# Side-chain swaps in a minibinder against a molybdopterin-dependent oxidoreductase

The site on this molybdopterin-dependent oxidoreductase posed a problem of mixed chemistry. Aromatic and aliphatic side chains lay among acidic and basic ones, so a binder had to cover nonpolar surface while leaving the charged groups either a partner or access to water. Every structure and binding effect described here was predicted by computation, not measured.

Target sequence: MTDLETHEVPASVSTDDWRLQITGAVERPRQYTEGEIRESRLETFTQDFECVEGWVATGLDWKGVRVGTLLDEADPVDEGYGLVRSMDEGYACSFRLDRLRDAVVALEVDGEALPVEHGGPARLVPTDDGRDCWESVKWVTEIQISEEEPTKDDTASDIALSRID

Starting minibinder, 75 residues: SLSSEQIDQMLLEEMRSLNEQIKAALRAGDFDRTAELSIQFKYVLIEARDRGMNTSEFDDLDEVANTFIANAPKY

Here is the predicted structure of the unmutated complex.
């Protein structure tokens, strides 16, 4: 049995009452329902998705909200970082704010709502050339803004090491 | 042929070895390798549990493995 053909959905993932929070070093913290995000200006774009072990799903049509659009409403610090947190509490990725602004919180792929096993209801889709596929955070629930780079116990690697080191 | 006790000891040593390898992969930022090792660990863990071994030493590693398997960038 190939080790990467299965999709696990953590028990902590719930699609019924999903919210996206913008928190931290912002003047106006925000909380959005899926409906509120769909009322904003959604963008569509085509981008390949590199899977683990280098497999590439080509030509995926993503639809979602540009993170910069949401951040503009929250009025964040001028320079800083964003920690993008999953409903799976063990998983979070840190981004420089300028990179994060260009990323998309995708609600749909190929004209359909994202399946939960693929990160639905909302998945982060970085768009820059330096992107890493592990940065495409599934089940996004919070974007926490800070002036300083997130530190130990905040990101996936550090959380894991603190538990098993 | 191996005794039941020898098999249990081999599985225990493999899980401890995987723990060290996963820590090394995490420190290197190698999440592809972390996920691969996590899957290997799950197979060994399943065998150990099927044999009735006490696997509580690995509960934290199991949670880490679940995280990297669930969040692996798949499509």
């Amino acid at each position: 049995m190939t080790d990467l053909e299965t999709h696990e959905v953590p028990a902590s993932v719930s699609t019924d009452d999903w919210r996206l929070q913008i928190t931290g070093a912002v003047e106006r913290p925000r909380q959005y329902t899926e409906g509120e995000i769909r009322e904003s200006r959604l963008e569509t774009f085509t981008q390949d998705f590199e899977c683990v072990e280098g497999w590439v799903a080509t030509g995926l049509d993503w639809k979602g909200v540009r993170v910069g659009t949401l951040l503009d409403e929250a009025d964040p610090v001028d320079e800083g970082y964003g920690l993008v947190r999953s409903m799976d509490e063990g998983y979070a990725c840190s981004f420089r704010l300028d990179r994060l602004r260009d990323a998309v919180v995708a609600l749909e792929v190929d004209g359909e709502a994202l399946p939960v096993e693929h990160g639905g209801p909302a998945r982060l889709v970085p768009t820059d050339d330096g992107r890493d596929c592990w940065e495409s955070v599934k089940w996004v629930t919070e974007i926490q803004i800070s002036e300083e780079e997130p530190t130990k116990d905040d990101t996936a690697s550090d959380i894991a090491l603190s538990r098993i080191d | 042929s191996l005794s039941s006790e020898q098999i249990d000891q081999m599985l225990l040593e493999e899980m401890r070895s995987l723990n060290e390898q996963i820590k090394a992969a995490l420190r290197a930022g190698d999440f592809d390798r972390t996920a691969e090792l996590s899957i290997q660990f799950k197979y060994v863990l399943i065998e150990a549990r099927d044999r009735g071994m006490n696997t509580s030493e690995f509960d934290d590693l199991d949670e880490v493995a679940n995280t990297f398997i669930a969040n692996a960038p798949k499509y």

The starting binder met the target with three helices and a C-terminal loop. Each candidate was made from the baseline, meaning the best design up to that point, and was compared with it.

## Candidate 1: p.Asn71His

This swap in helix 3 was predicted to improve binding. The binder's Asn71 had hydrogen-bonded to target Asp88 and rested against Tyr91. Histidine kept both interactions and also lay against target Asp88, Lys138 and Trp139. Nearby, binder Thr67 gained a hydrogen bond to Asp88, while binder Ala72 lost its backbone bond to Lys138. The imidazole probably suited this spot because it offered a broad, flat surface without giving up hydrogen bonding. His71 was carried forward.

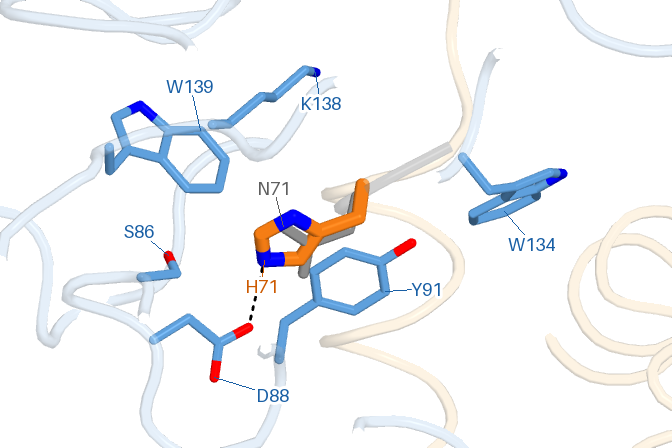
The p.Asn71His swap, with the old side chain in gray, the new one in orange, and target residues including Asp88, Tyr91, Lys138 and Trp139 in blue. Throughout, dashed lines are the polar contacts of just the one model drawn; the discussion ignores those that don't recur across predictions.

## Candidate 2: p.Tyr43Phe

Predicted binding stayed about the same when this helix 2 residue lost its hydroxyl. Tyr43 had made no consistent contact with the target, whereas phenylalanine reached target Leu4. That nonpolar contact brought no evident benefit, and the baseline was retained.

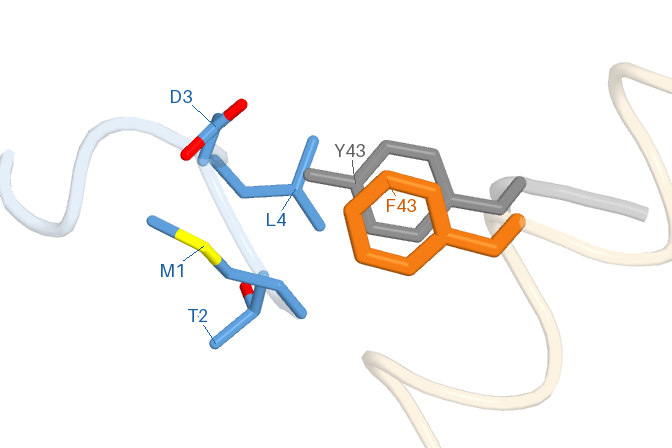
The p.Tyr43Phe swap beside target Met1, Thr2, Asp3 and Leu4.

## Candidate 3: p.Phe31Gly

Removing this helix 2 ring was predicted to impair binding severely. Phe31 had covered target Trp134 and Ser157, while glycine made only a backbone hydrogen bond to target Asp132. The binder's Asp32 and Ala35 also lost their hold on Trp134, although its Leu26 now reached that residue, and its Asp30 came close to the like-charged Asp132. The ring seemed to have seated this part of the helix against the tryptophan, and glycine's flexibility may have added to the loss. The swap was dropped.

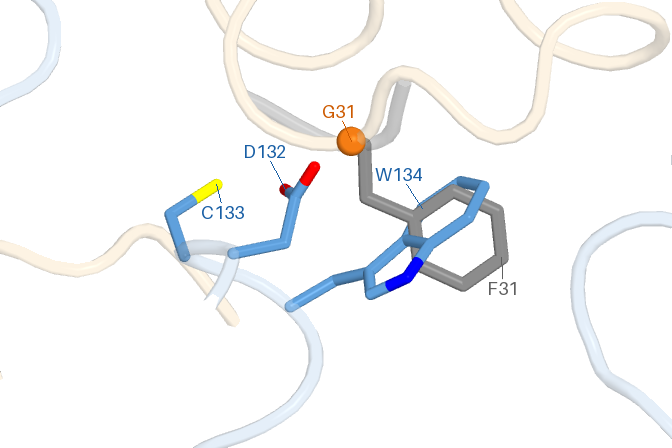
The p.Phe31Gly swap, with the old binder laid onto the new pose, near target Asp132, Cys133 and Trp134.

## Candidate 4: p.Asp32Tyr, p.Tyr43Val and p.Phe68Tyr

The combination was predicted to bind far worse. In helix 2, Tyr32 touched target Glu53 in place of the aspartate's hydrogen bond to Trp134, and position 43 still had no regular partner. In helix 3, Tyr68 stayed on target Trp134 but traded contact with Ala156 for a hydrogen bond to the Ser157 backbone. Binder His71 also lost its bond to target Asp88. The lost hydrogen bonds may have mattered, but no single swap could be blamed, and none was kept.

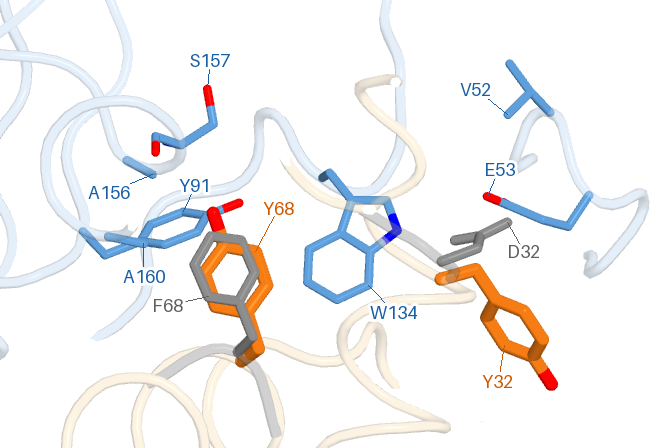
The p.Phe68Tyr and p.Asp32Tyr swaps among target residues including Glu53, Trp134, Ala156 and Ser157.

## Candidate 5: p.Asn19Val

Valine at this helix 1 position made little difference to predicted binding. Like asparagine, it only grazed target Ile164, so its greater hydrophobicity apparently went unused. Binder Lys23 gained a hydrogen bond to the Ile164 backbone, but the baseline stood.

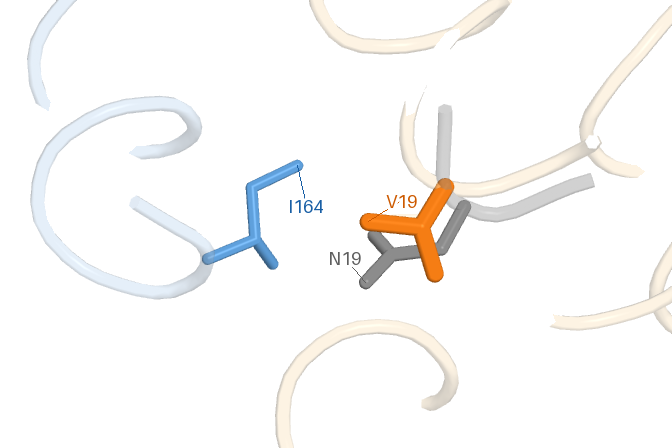
The p.Asn19Val swap next to target Ile164.

## Candidate 6: p.Thr67Glu

An acid at this helix 3 position was predicted to impair binding greatly. Thr67 had hydrogen-bonded to target Asp88 and fitted against Asp88, Gly90 and Tyr91. Glutamate formed a salt bridge with target Arg163 and a hydrogen bond to the Gly90 backbone, but it also put negative charge beside Asp88. Replacing a hydrogen-bond donor with a repelling carboxylate probably cost more than the new interactions returned. Threonine stayed.

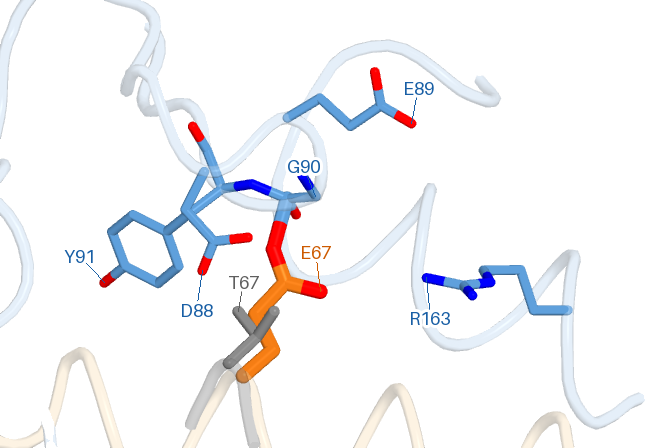
The p.Thr67Glu swap with target Asp88, Glu89, Gly90, Tyr91 and Arg163.

## Candidate 7: p.Phe31Tyr

With a hydroxyl added to this helix 2 ring, the design was predicted to bind better. Tyrosine preserved the phenylalanine's contacts with target Trp134 and Ser157, extended to Ala156, and hydrogen-bonded to both the backbone and the side chain of Ser157. Taken with the glycine result, this suggested that the ring supplied necessary packing and the hydroxyl fastened its tip to a polar partner. Tyr31 joined His71 in the baseline.

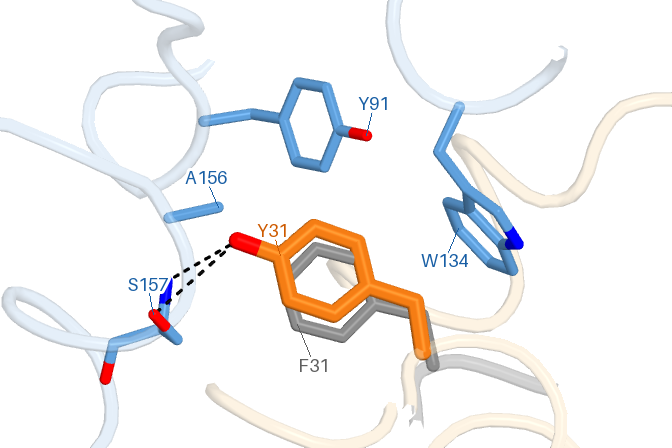
The p.Phe31Tyr swap with target Tyr91, Trp134, Ala156 and Ser157.

## Candidate 8: p.Phe68Tyr, p.Ala70Val and p.His71Leu

Together these helix 3 swaps were predicted to impair binding sharply. In the baseline, Phe68 had met target Trp134 and Ala156, Ala70 had met Pro10, Lys138 and Trp139, and His71 had hydrogen-bonded to Asp88. The new binder could not be placed reliably, so its contacts offered no explanation. Leucine's inability to bond to Asp88 was one possible cause among several. All three were discarded.

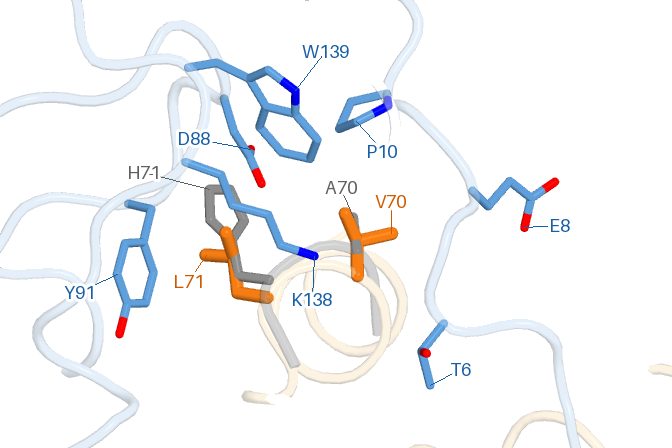
The p.Ala70Val and p.His71Leu swaps with target residues including Pro10, Asp88, Tyr91 and Trp139.

## Candidate 9: p.Lys42Glu

Reversing this charge in helix 2 left predicted binding essentially unchanged. Lysine had leaned on target Leu4, and glutamate touched both Leu4 and His7. Neither formed a salt bridge with the target, which may explain why the sign of the charge mattered so little. Lys42 remained.

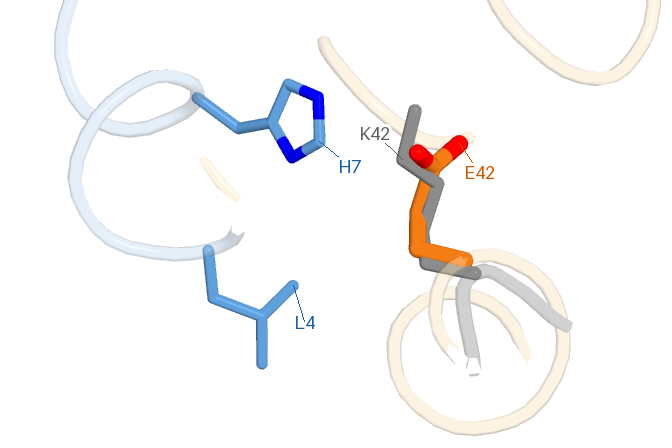
The p.Lys42Glu swap beside target Leu4 and His7.

## Candidate 10: p.Ile39Val

This candidate was predicted to bind about as well as the baseline. Ile39, in helix 2, had only brushed target Leu4, and valine made fuller contact despite being shorter. Binder Lys74 also picked up target His7. As at position 43, more contact with Leu4 appeared to be worth little, and the swap was not adopted.

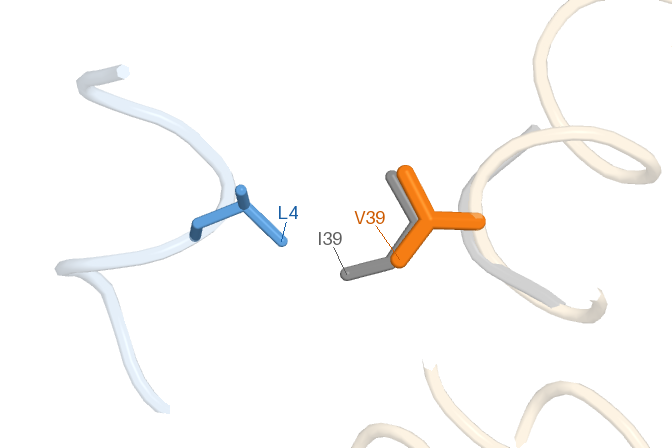
The p.Ile39Val swap next to target Leu4.

## Candidate 11: p.Met15Arg, p.Asn19Lys and p.Tyr75Phe

These swaps were jointly predicted to improve binding. In helix 1, position 15 had no lasting target contact before or after, while Lys19 settled against target Ile164, which asparagine had scarcely reached. Binder Lys23 gained a salt bridge with target Asp165. At the binder's C terminus, Phe75 kept the tyrosine's contacts with target Phe49, Leu60, Val109 and His118, and exchanged Ala57 for Trp62.

That largely nonpolar pocket may have preferred a ring with no hydroxyl to bury. Extra positive charge on helix 1 may also have suited the target's acidic end. The contributions could not be separated, and all three swaps entered the baseline.

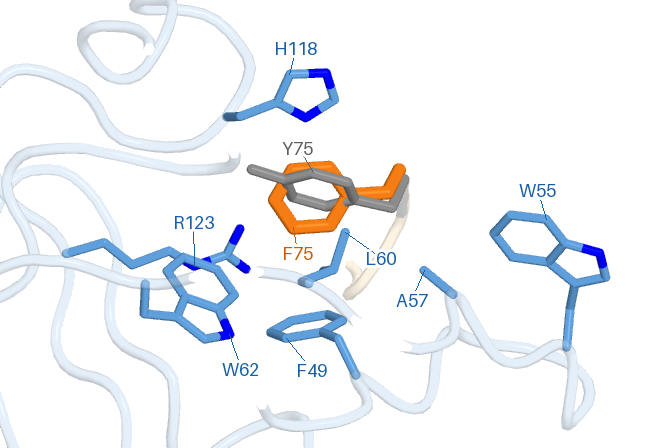
The p.Tyr75Phe swap among target residues including Phe49, Leu60, Trp62 and His118.

## Candidate 12: p.Lys74His

No appreciable change in binding was predicted for this loop swap. Lys74 had formed a salt bridge with target Glu8, and histidine rested on target Thr6 instead. The bridge thus seemed dispensable, as ion pairs often are when water competes for both partners. The baseline kept lysine.

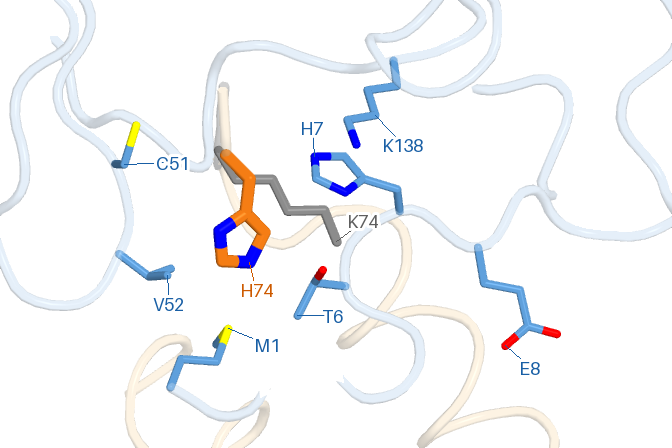
The p.Lys74His swap near target residues including Thr6, His7 and Glu8.

## Candidate 13: p.Lys23Arg, p.Leu26His and p.Tyr31Ser

The resulting design was predicted to bind much worse. In helix 1, Lys23 had lain along target Leu161 and Ile164 and paired with Asp165, while Leu26 had covered Ser157, Ala160 and Leu161. Binder Tyr31 had spanned target Tyr91, Trp134, Ala156 and Ser157. No dependable arrangement of the new complex emerged. Replacing a leucine and an aromatic ring with more polar residues plausibly removed important packing, but that remained an inference. The set was rejected.

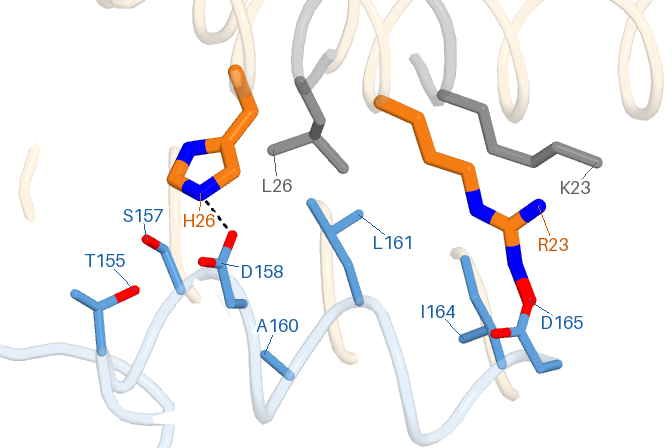
The p.Leu26His and p.Lys23Arg swaps with target residues including Ser157, Ala160, Leu161, Ile164 and Asp165.

## Candidate 14: p.Ile69Arg, p.Pro73Trp and p.Phe75Ser

These swaps near the binder's C terminus were predicted to impair binding heavily. Pro73 had nestled among target Phe49, Cys51, Val52, Cys133 and Trp134, with a backbone-to-backbone hydrogen bond to Val52. Tryptophan lost that bond, made one to the Cys133 backbone, and spread onto target Leu60 and Trp62, which binder Phe75 had previously covered. Ser75 left that pocket and only skimmed target Glu5, His7 and Trp55. In helix 3, Arg69 made a backbone bond to target His7, replacing isoleucine's faint contact with Leu4.

The tryptophan's extensive contacts apparently could not make up for the original seating of the loop, although no swap was isolated. The baseline was unchanged.

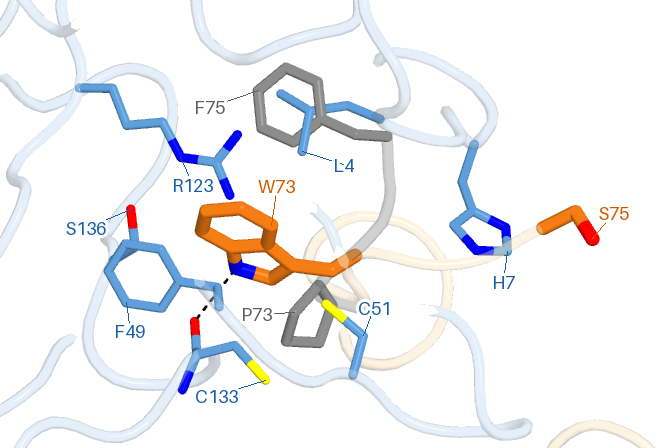
The p.Pro73Trp and p.Phe75Ser swaps with target residues including His7, Phe49, Cys51, Arg123 and Cys133.

## Candidate 15: p.Tyr31Met, p.Asn66Lys and p.Ala72Asp

Far worse binding was predicted for this set. Met31 still reached target Tyr91 and Trp134 but lost Ala156 and Ser157, including the hydrogen bond. Lys66, in helix 3, gave up asparagine's contact with target His7. In the loop, Asp72 only glanced off target Trp134 and Lys138, whereas alanine had sat against Trp134, and binder Pro73 came away from target Val52. Losing the tyrosine and putting a charge beside the indole were both plausible causes. None of the swaps was kept.

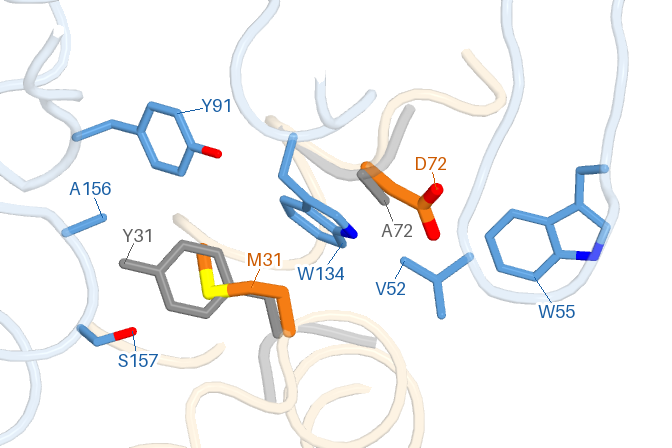
The p.Tyr31Met and p.Ala72Asp swaps with target residues including Val52, Tyr91, Trp134 and Ser157.

## Candidate 16: p.Leu61Phe

Enlarging this helix 3 residue was predicted to impair binding severely. Leucine and phenylalanine both lay against target Ile164, so the contacts did not explain the result. The rigid ring may have fitted poorly there or strained the binder's own packing. Leu61 was retained.

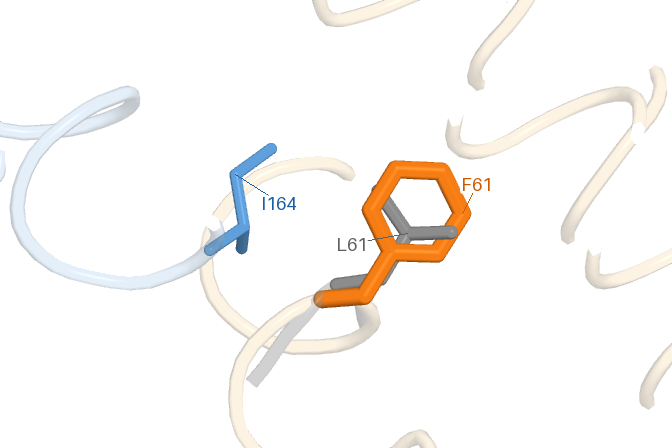
The p.Leu61Phe swap beside target Ile164.

## Candidate 17: p.Asp60Gln, p.Pro73Ile and p.Phe75Leu

This candidate was predicted to bind worse. In helix 3, Gln60 hydrogen-bonded to the backbone of target Arg163, which aspartate had hardly touched. In the loop, Ile73 lost the proline's packing and its bond to target Val52, making just a backbone bond to Lys138. Leu75 held target Leu60 and His118 but no longer reached Phe49, Trp62 or Val109. Both loop replacements were hydrophobic, which suggested that shape mattered there too. The swaps were set aside.

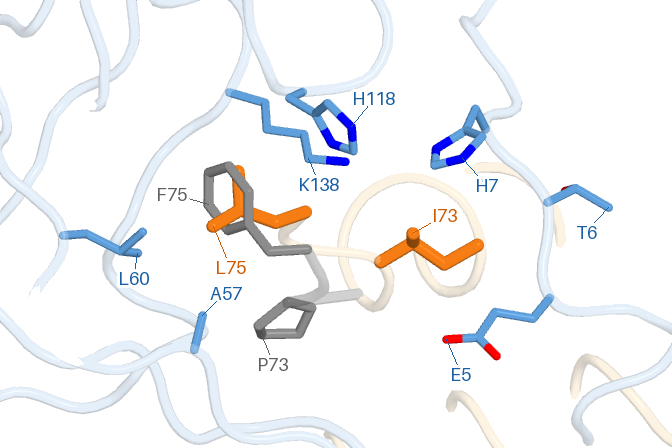
The p.Phe75Leu and p.Pro73Ile swaps with target residues including Leu60, His118 and Lys138.

## Candidate 18: p.Ile46Tyr, p.Leu61Phe and p.Thr67Phe

With these aromatic residues, the design was predicted to bind far worse. Ile46, in helix 2, had been in marginal contact with target Asp3, Leu61 had rested on Ile164, and Thr67 had hydrogen-bonded to Asp88. The new placement was too uncertain for contacts to be read. The swap at position 61 had already been damaging alone, and Phe67 lacked threonine's hydroxyl, so either could have contributed. The baseline stood.

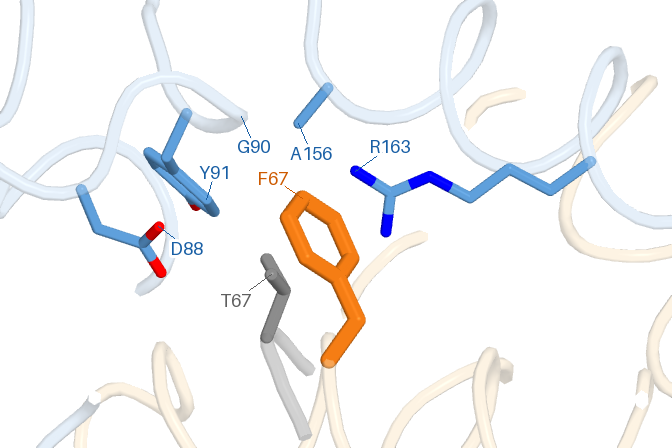
The p.Thr67Phe swap with target Asp88, Gly90, Tyr91, Ala156 and Arg163.

## Candidate 19: p.Ala70Trp

A much larger side chain at this helix 3 position was predicted to have little effect on binding. Tryptophan kept alanine's contacts with target Glu8, Pro10 and Trp139 and its backbone bond to Lys138, and it also reached Asp88. Meanwhile, binder Thr67 lost its packing against Asp88, and binder Pro73 lost target Cys51. The gain and losses may have offset each other, and alanine stayed.

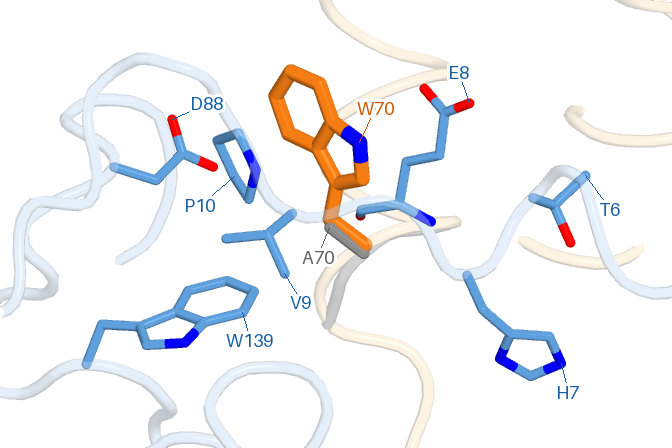
The p.Ala70Trp swap among target residues including Glu8, Pro10, Asp88 and Trp139.

## The design with p.Met15Arg, p.Asn19Lys, p.Phe31Tyr, p.Asn71His and p.Tyr75Phe

The best design overall was candidate 11, which included the swaps from candidates 1 and 7. It was predicted to bind far better than the starting minibinder, and its interface was modelled with confidence.

Final sequence: SLSSEQIDQMLLEERRSLKEQIKAALRAGDYDRTAELSIQFKYVLIEARDRGMNTSEFDDLDEVANTFIAHAPKF

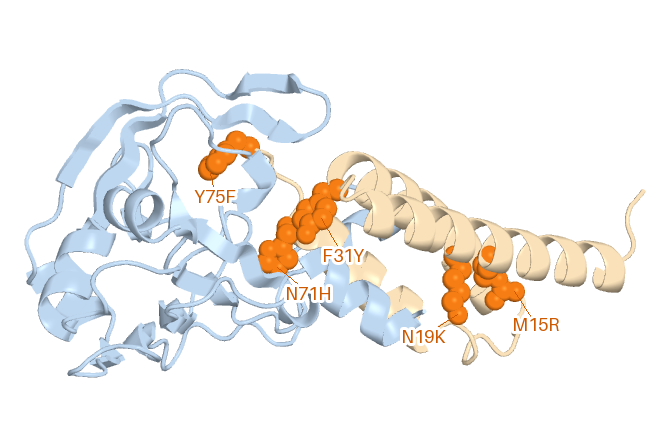
The whole final complex, with the target in pale blue, the binder in pale orange, and the side chains that differ from the start as orange spheres.

## What the predictions favored for this target

The predictions favored rings matched to their surroundings. At binder position 31, tyrosine covered target Trp134 while hydrogen-bonding to Ser157. At position 71, histidine bonded to target Asp88 while lying against Tyr91 and Trp139. In the loop, the favored pairing was Pro73, with its backbone bonded to target Val52, and Phe75, in the pocket lined by target Phe49, Leu60 and Trp62, although that evidence came only from combined swaps.

Around these, the predictions favored the small hydrogen-bond donor Thr67 beside target Asp88, and leucine over phenylalanine at position 61. In the best model, binder Leu26, Val64 and Phe68 also covered nonpolar surface along the target's C-terminal helix, while binder Lys23 and Arg27 paired with target Asp165. Single swaps at binder positions 19, 39, 42, 43, 70 and 74 changed little.

The clearest things to avoid were glycine at 31, an acid at 67 and phenylalanine at 61. Combined swaps also argued against disturbing Pro73 or removing the ring at 75. New contacts did little for predicted binding when they came at the expense of well-matched ones.